# Fitting an antibody to the loops and strands of an S1 domain

The S1 motif domain-containing protein from Hymenobacter poses a problem of mixed chemistry. Aromatic and aliphatic side chains share a loop-rich surface with amides and charged groups, so a binder must cover the nonpolar patches without depriving polar neighbours of water or hydrogen-bond partners.

Target sequence: MTTQLAREQLAQAYPCGTNVSGTVTITPQFGVFVQLDGFPDDVLALLEIVHIPNLNYQHYPNDFPIGARIEATVLGWTENSGQVRLTQLNHQNQLLVE

Starting antibody Fv: VH: QVQLTESGPGLVAPSQSLSITCTVSGFSLTRTLDHWVRQPPGKGLEWLVVIYHNGYKLYNSALKSRLSISKDNSKSQVFLKMNSLQTDDTAMYYCARITLMEYWGQGTTLTVSS VL: DIELTQSPATLSVTPGDSVSLSCRASQSVEIELHWYQQKSHESPRLLIKYATIRESGIPSRFSGSGSGTDFTLSINSVETEDFGMYFCQQGMGLPLTFGGGTKLEIK

Numbering is sequential along each chain shown. All structures and outcomes here are computed, and none has been checked by experiment.

## Light-chain I31G

Light-chain I31, in CDR-L1, rests against target I26 and F33. Glycine is predicted to be strongly deleterious. No reliable binding mode emerges, perhaps because the substitution removes nonpolar contact and loosens the loop.

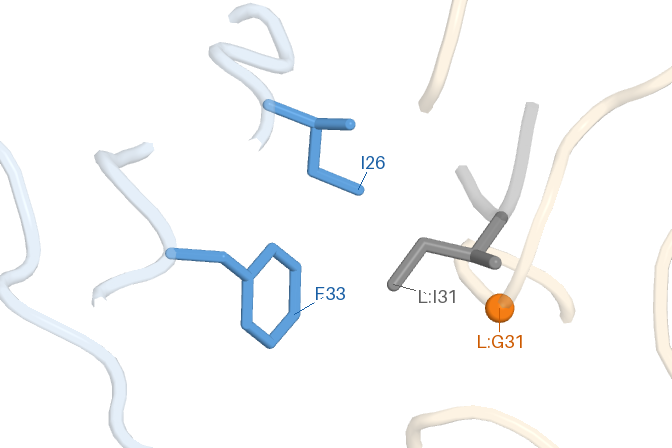
Light-chain I31G beside target I26 and F33, with the old side chain gray, the new residue orange and the target blue. Dashes in these pictures mark polar contacts in a single prediction; only those that persist from model to model count as bonds in the text.

## Light-chain G93S

Light-chain G93, in CDR-L3, makes no consistent target contact. With serine, predicted affinity rises, and this becomes the best design so far. Serine also lacks a steady partner, although light-chain I31 now reaches target L44. The benefit may be indirect, through a less flexible loop.

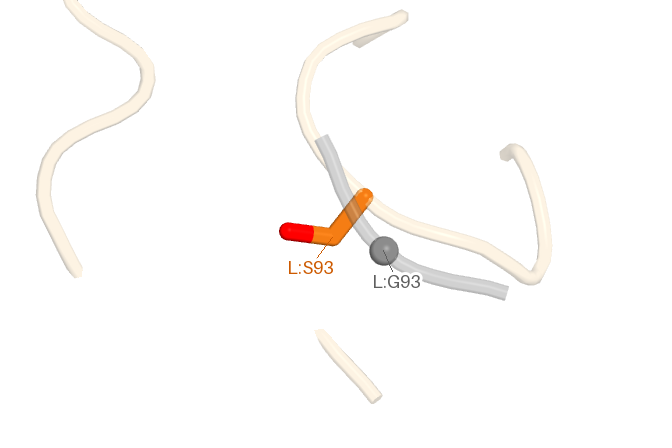
Light-chain G93S, with no target residue near enough to draw.

## Heavy-chain T99P + light-chain I53T

Heavy-chain T99, in CDR-H3, touches target F30 and E48, while light-chain I53, in CDR-L2, meets target G82 and Q83. The pair is predicted to be deleterious. Proline keeps E48 but loses F30, and the new threonine hydrogen-bonds to Q83. Lost packing may outweigh that bond, but the two effects cannot be separated.

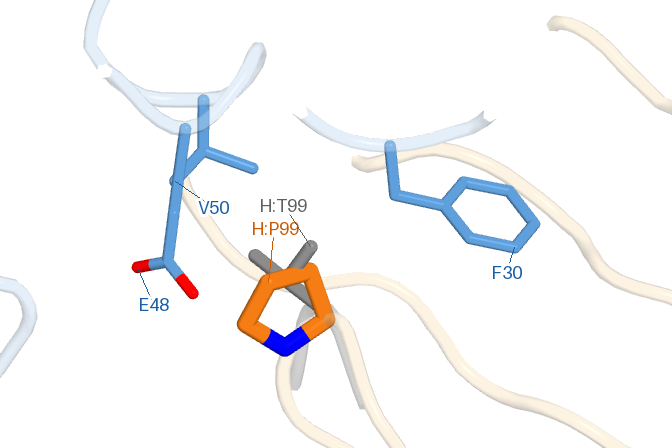
Heavy-chain T99P with target F30, E48 and V50.

## Heavy-chain T32I + light-chain Y50F

Heavy-chain T32, in CDR-H1, grazes target V50, and light-chain Y50, in CDR-L2, lies against target F33 and L46. Predicted affinity falls sharply. The complex has no dependable geometry, and although each substitution removes a hydroxyl, neither can be blamed individually.

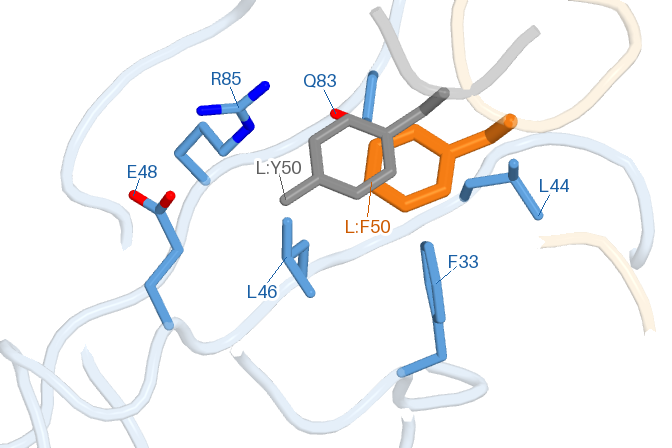
Light-chain Y50F amid target F33, L46, E48 and their neighbours.

## Light-chain M92L

Light-chain M92, in CDR-L3, covers target I26 and P28. Leucine is predicted to be highly deleterious. No convincing complex forms, suggesting that a branched side chain cannot follow the path of flexible methionine.

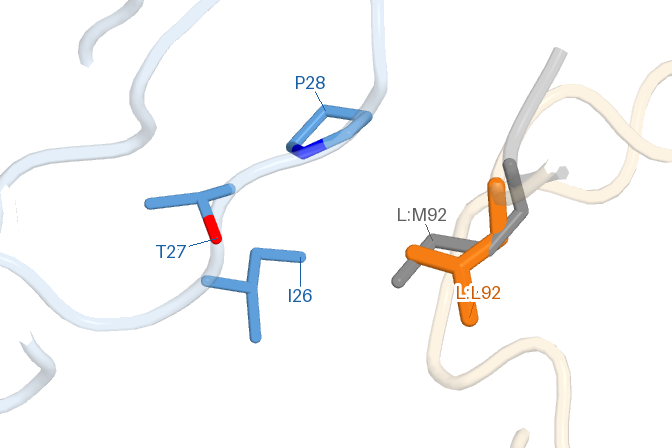
Light-chain M92L with target I26, T27 and P28.

## Heavy-chain R31F

Heavy-chain R31, in CDR-H1, lies along target V50, L89 and L95. Phenylalanine lowers predicted affinity. The ring meets target H51 and Q94 instead, and may lack the reach and flexibility needed for arginine's contacts.

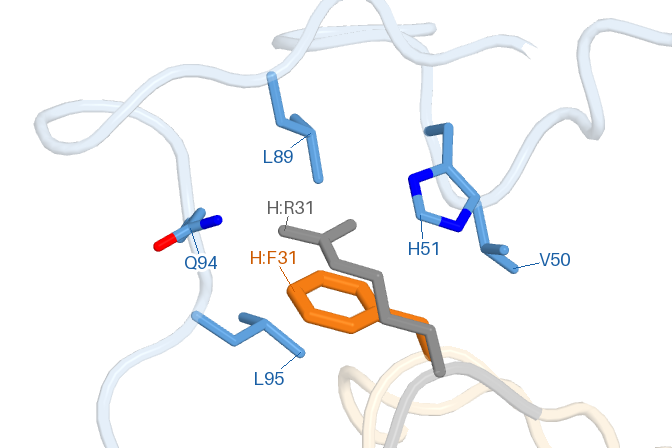
Heavy-chain R31F near target V50, H51, L89, Q94 and L95, with the old binder overlaid on the new pose.

## Light-chain R54L

Light-chain R54, in CDR-L2, only brushes target E79 and N80. The substitution is predicted to be neutral and is not kept. Leucine remains in marginal contact with E79, so a positive charge at this edge seems to contribute little.

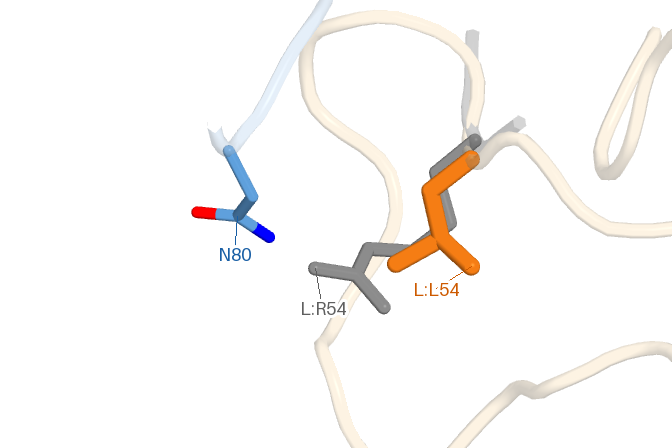
Light-chain R54L near target N80.

## Heavy-chain L33F + light-chain G91F

Heavy-chain L33, in CDR-H1, touches target F30, while light-chain G91, in CDR-L3, forms a backbone-to-backbone hydrogen bond with target Q29. Together the phenylalanines bring a steep fall in predicted affinity. The binder cannot be placed reliably. Crowding is plausible, though either ring could be responsible.

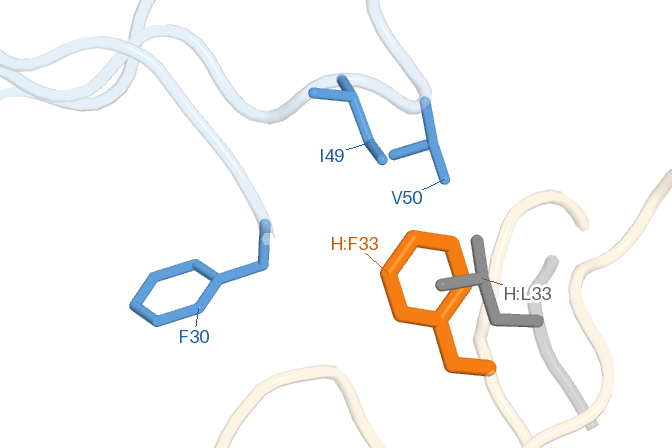
Heavy-chain L33F with target F30, I49 and V50.

## Heavy-chain E102V + light-chain Y50F

Heavy-chain E102, in CDR-H3, sits near the like charge of target E48, and light-chain Y50 contacts target F33 and L46. This pair is predicted to be beneficial, and both substitutions join light-chain G93S in the best design so far.

The binder shifts. Valine has no steady target contact, while phenylalanine meets target I26, F30 and F33. Target F30 gains heavy-chain L100 but loses heavy-chain H35 and V50. Relief of charge repulsion and better nonpolar packing may both contribute. The earlier loss with light-chain Y50F therefore probably depends on the residues accompanying it.

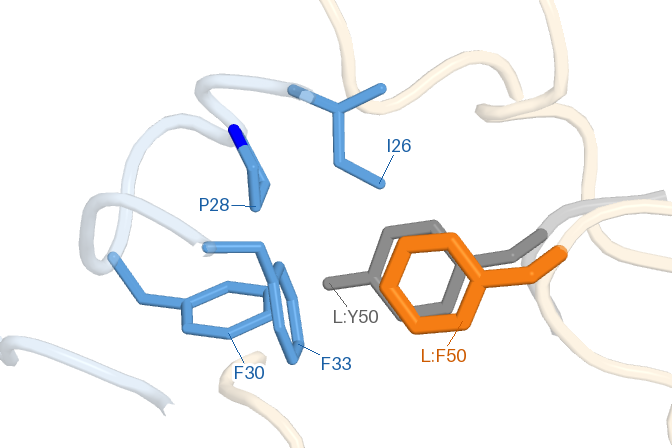
Light-chain Y50F with target I26, P28, F30 and F33, the old binder overlaid on the new pose.

## Heavy-chain N54D

Heavy-chain N54, in CDR-H2, now both touches and hydrogen-bonds to target Y57. Predicted affinity is essentially unchanged, and asparagine stays. Aspartate preserves both interactions, consistent with its similar shape and ability to accept a hydrogen bond.

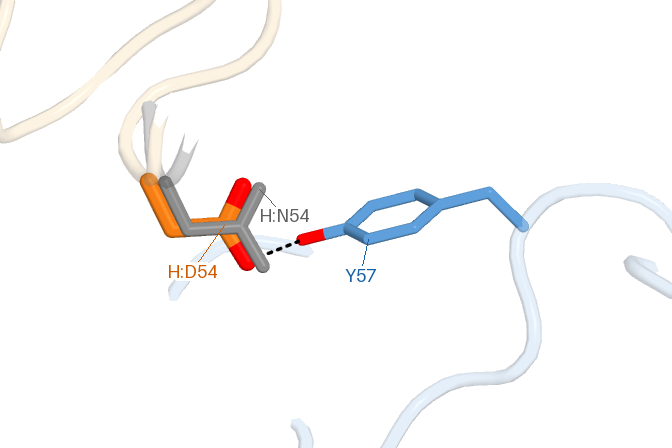
Heavy-chain N54D beside target Y57.

## Heavy-chain H53Y

Heavy-chain H53, in CDR-H2, contacts target V50 and Y57. Tyrosine is predicted to be severely deleterious. It touches V50 and hydrogen-bonds to its backbone, but loses Y57, and the binder adopts a different orientation. The larger ring may not fit the previous arrangement.

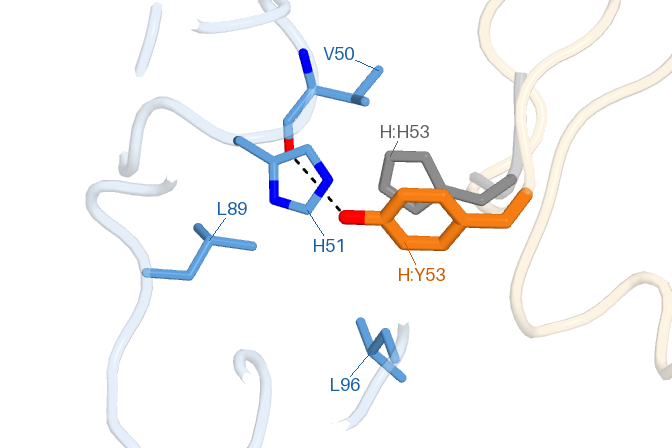
Heavy-chain H53Y with target V50, H51, L89 and L96, the old binder overlaid on the new pose.

## Light-chain F50Y

Light-chain F50 lies against target I26, F30 and F33, and this variant restores tyrosine while retaining heavy-chain V102. Predicted affinity falls steeply. Tyrosine keeps only I26, and light-chain M92 loses its backbone hydrogen bond to target Q29. This isolates a preference for phenylalanine in the present background, probably because a hydroxyl is costly to bury among nonpolar groups.

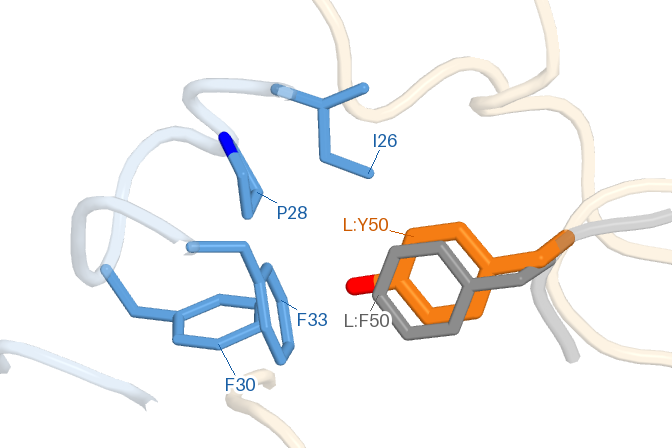
Light-chain F50Y with target I26, P28, F30 and F33.

## Heavy-chain T99Y

Heavy-chain T99 rests on target F30 in the best design so far. The substitution is predicted to be deleterious. Tyrosine still meets F30, but heavy-chain L33 trades that ring for target I49, and light-chain F50 loses target I26. The extra bulk seems to disturb neighbouring contacts.

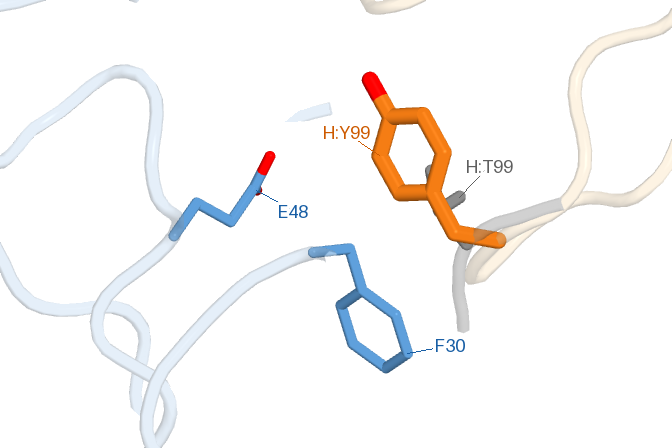
Heavy-chain T99Y with target F30 and E48.

## Heavy-chain Y52P

Heavy-chain Y52, in CDR-H2, spans target I49 and Y57. Proline causes a large fall in predicted affinity. No reliable pose remains, which could reflect the missing ring, a constrained backbone or both.

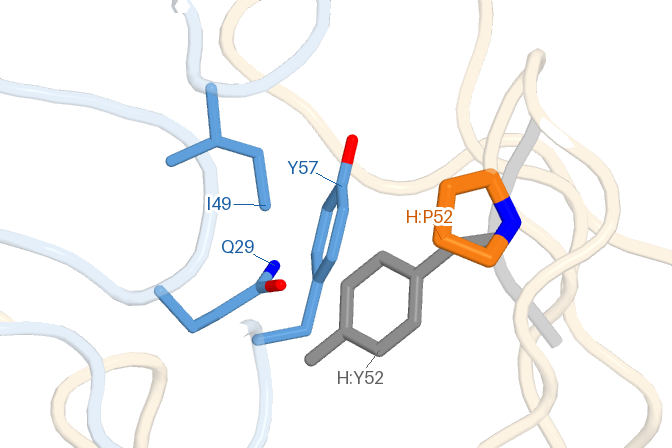
Heavy-chain Y52P with target Q29, I49 and Y57.

## Light-chain G91D

Light-chain G91 now makes only glancing contact with target P28 and Q29. Aspartate is predicted to be strongly deleterious. It skims those residues and target F30, which loses its contact with heavy-chain L33. The position may have little room for a side chain, especially a charged one, a reading compatible with the variant containing light-chain G91F.

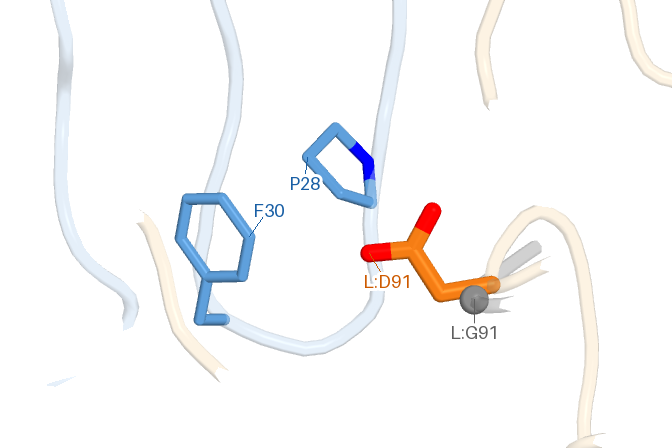
Light-chain G91D beside target P28 and F30.

## Heavy-chain Y52N

Asparagine replaces the heavy-chain Y52 ring that contacts target I49 and Y57. Predicted affinity again falls sharply, leaving no dependable binding mode. Since asparagine lacks proline's backbone constraint, loss of the aromatic side chain is the likelier common cause.

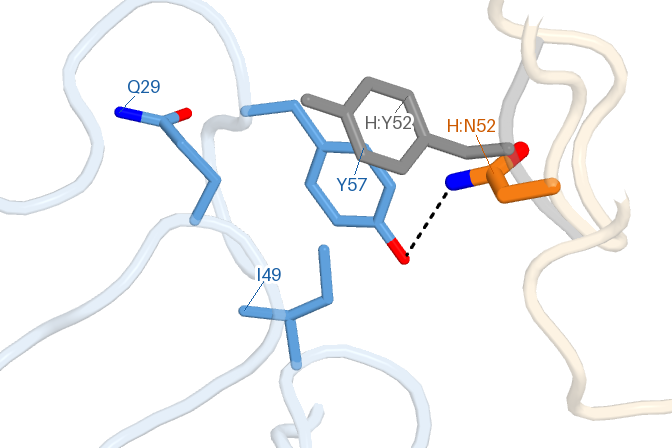
Heavy-chain Y52N with target Q29, I49 and Y57.

## Light-chain E32V

Light-chain E32, in CDR-L1, leans on target P28. Valine is predicted to be highly beneficial and is kept. It contacts both P28 and target F30, and as the binder shifts, heavy-chain R31 gains contact with target V50 and H51 and a hydrogen bond to the V50 backbone. Some interactions disappear, including the bond from heavy-chain N54 to target Y57. A compact hydrocarbon probably suits the proline and phenyl rings better than a carboxylate that needs water.

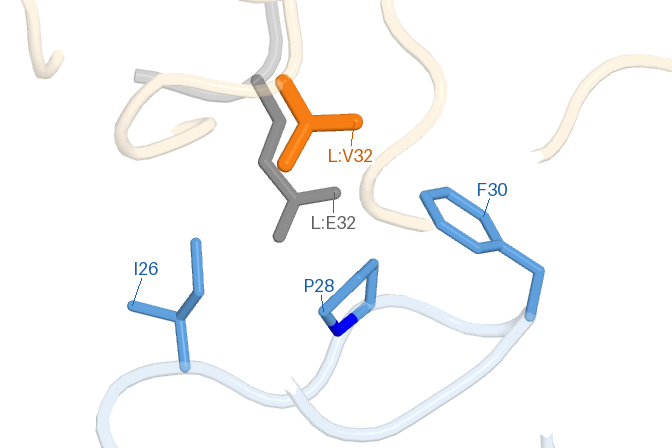
Light-chain E32V with target I26, P28 and F30, the old binder overlaid on the new pose.

## Heavy-chain E102V + light-chain E32V + Y50F + G93S

This last variant is the best overall, with a confidently modelled interface and predicted affinity far above that of the starting design.

Final sequence: VH: QVQLTESGPGLVAPSQSLSITCTVSGFSLTRTLDHWVRQPPGKGLEWLVVIYHNGYKLYNSALKSRLSISKDNSKSQVFLKMNSLQTDDTAMYYCARITLMVYWGQGTTLTVSS VL: DIELTQSPATLSVTPGDSVSLSCRASQSVEIVLHWYQQKSHESPRLLIKFATIRESGIPSRFSGSGSGTDFTLSINSVETEDFGMYFCQQGMSLPLTFGGGTKLEIK

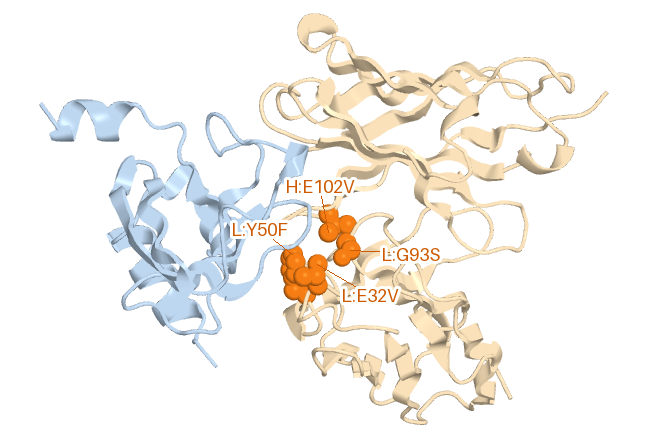
The final complex, with the target pale blue, the binder pale orange and side chains that differ from the start as orange spheres.

## What the predictions favor

The predictions favor closely fitted nonpolar groups over target I26, P28, F30, F33 and L44. The light chain supplies aliphatic I31, compact V32, flexible M92 and, in this background, hydroxyl-free F50. Light-chain G91 and M92 add backbone hydrogen bonds to target Q29, while serine at light-chain position 93 appears to help indirectly.

Across target I49, V50 and Y57, the favored heavy-chain residues are aromatic Y52, modestly sized H53 and long, hydrogen-bonding R31. Small heavy-chain T99 suits the space beside target F30. An uncharged heavy-chain position 102 may avoid repulsion from target E48, although that substitution is never tested alone. Heavy-chain position 54 tolerates aspartate, and light-chain position 54 tolerates leucine.

The predictions argue against acidic residues at light-chain positions 32 and 91, larger rings at heavy-chain positions 53 and 99, and removal of the packing surface of light-chain I31 or heavy-chain Y52. Over the nonpolar patch, even an added hydroxyl or a branch in the side chain can carry a large predicted cost.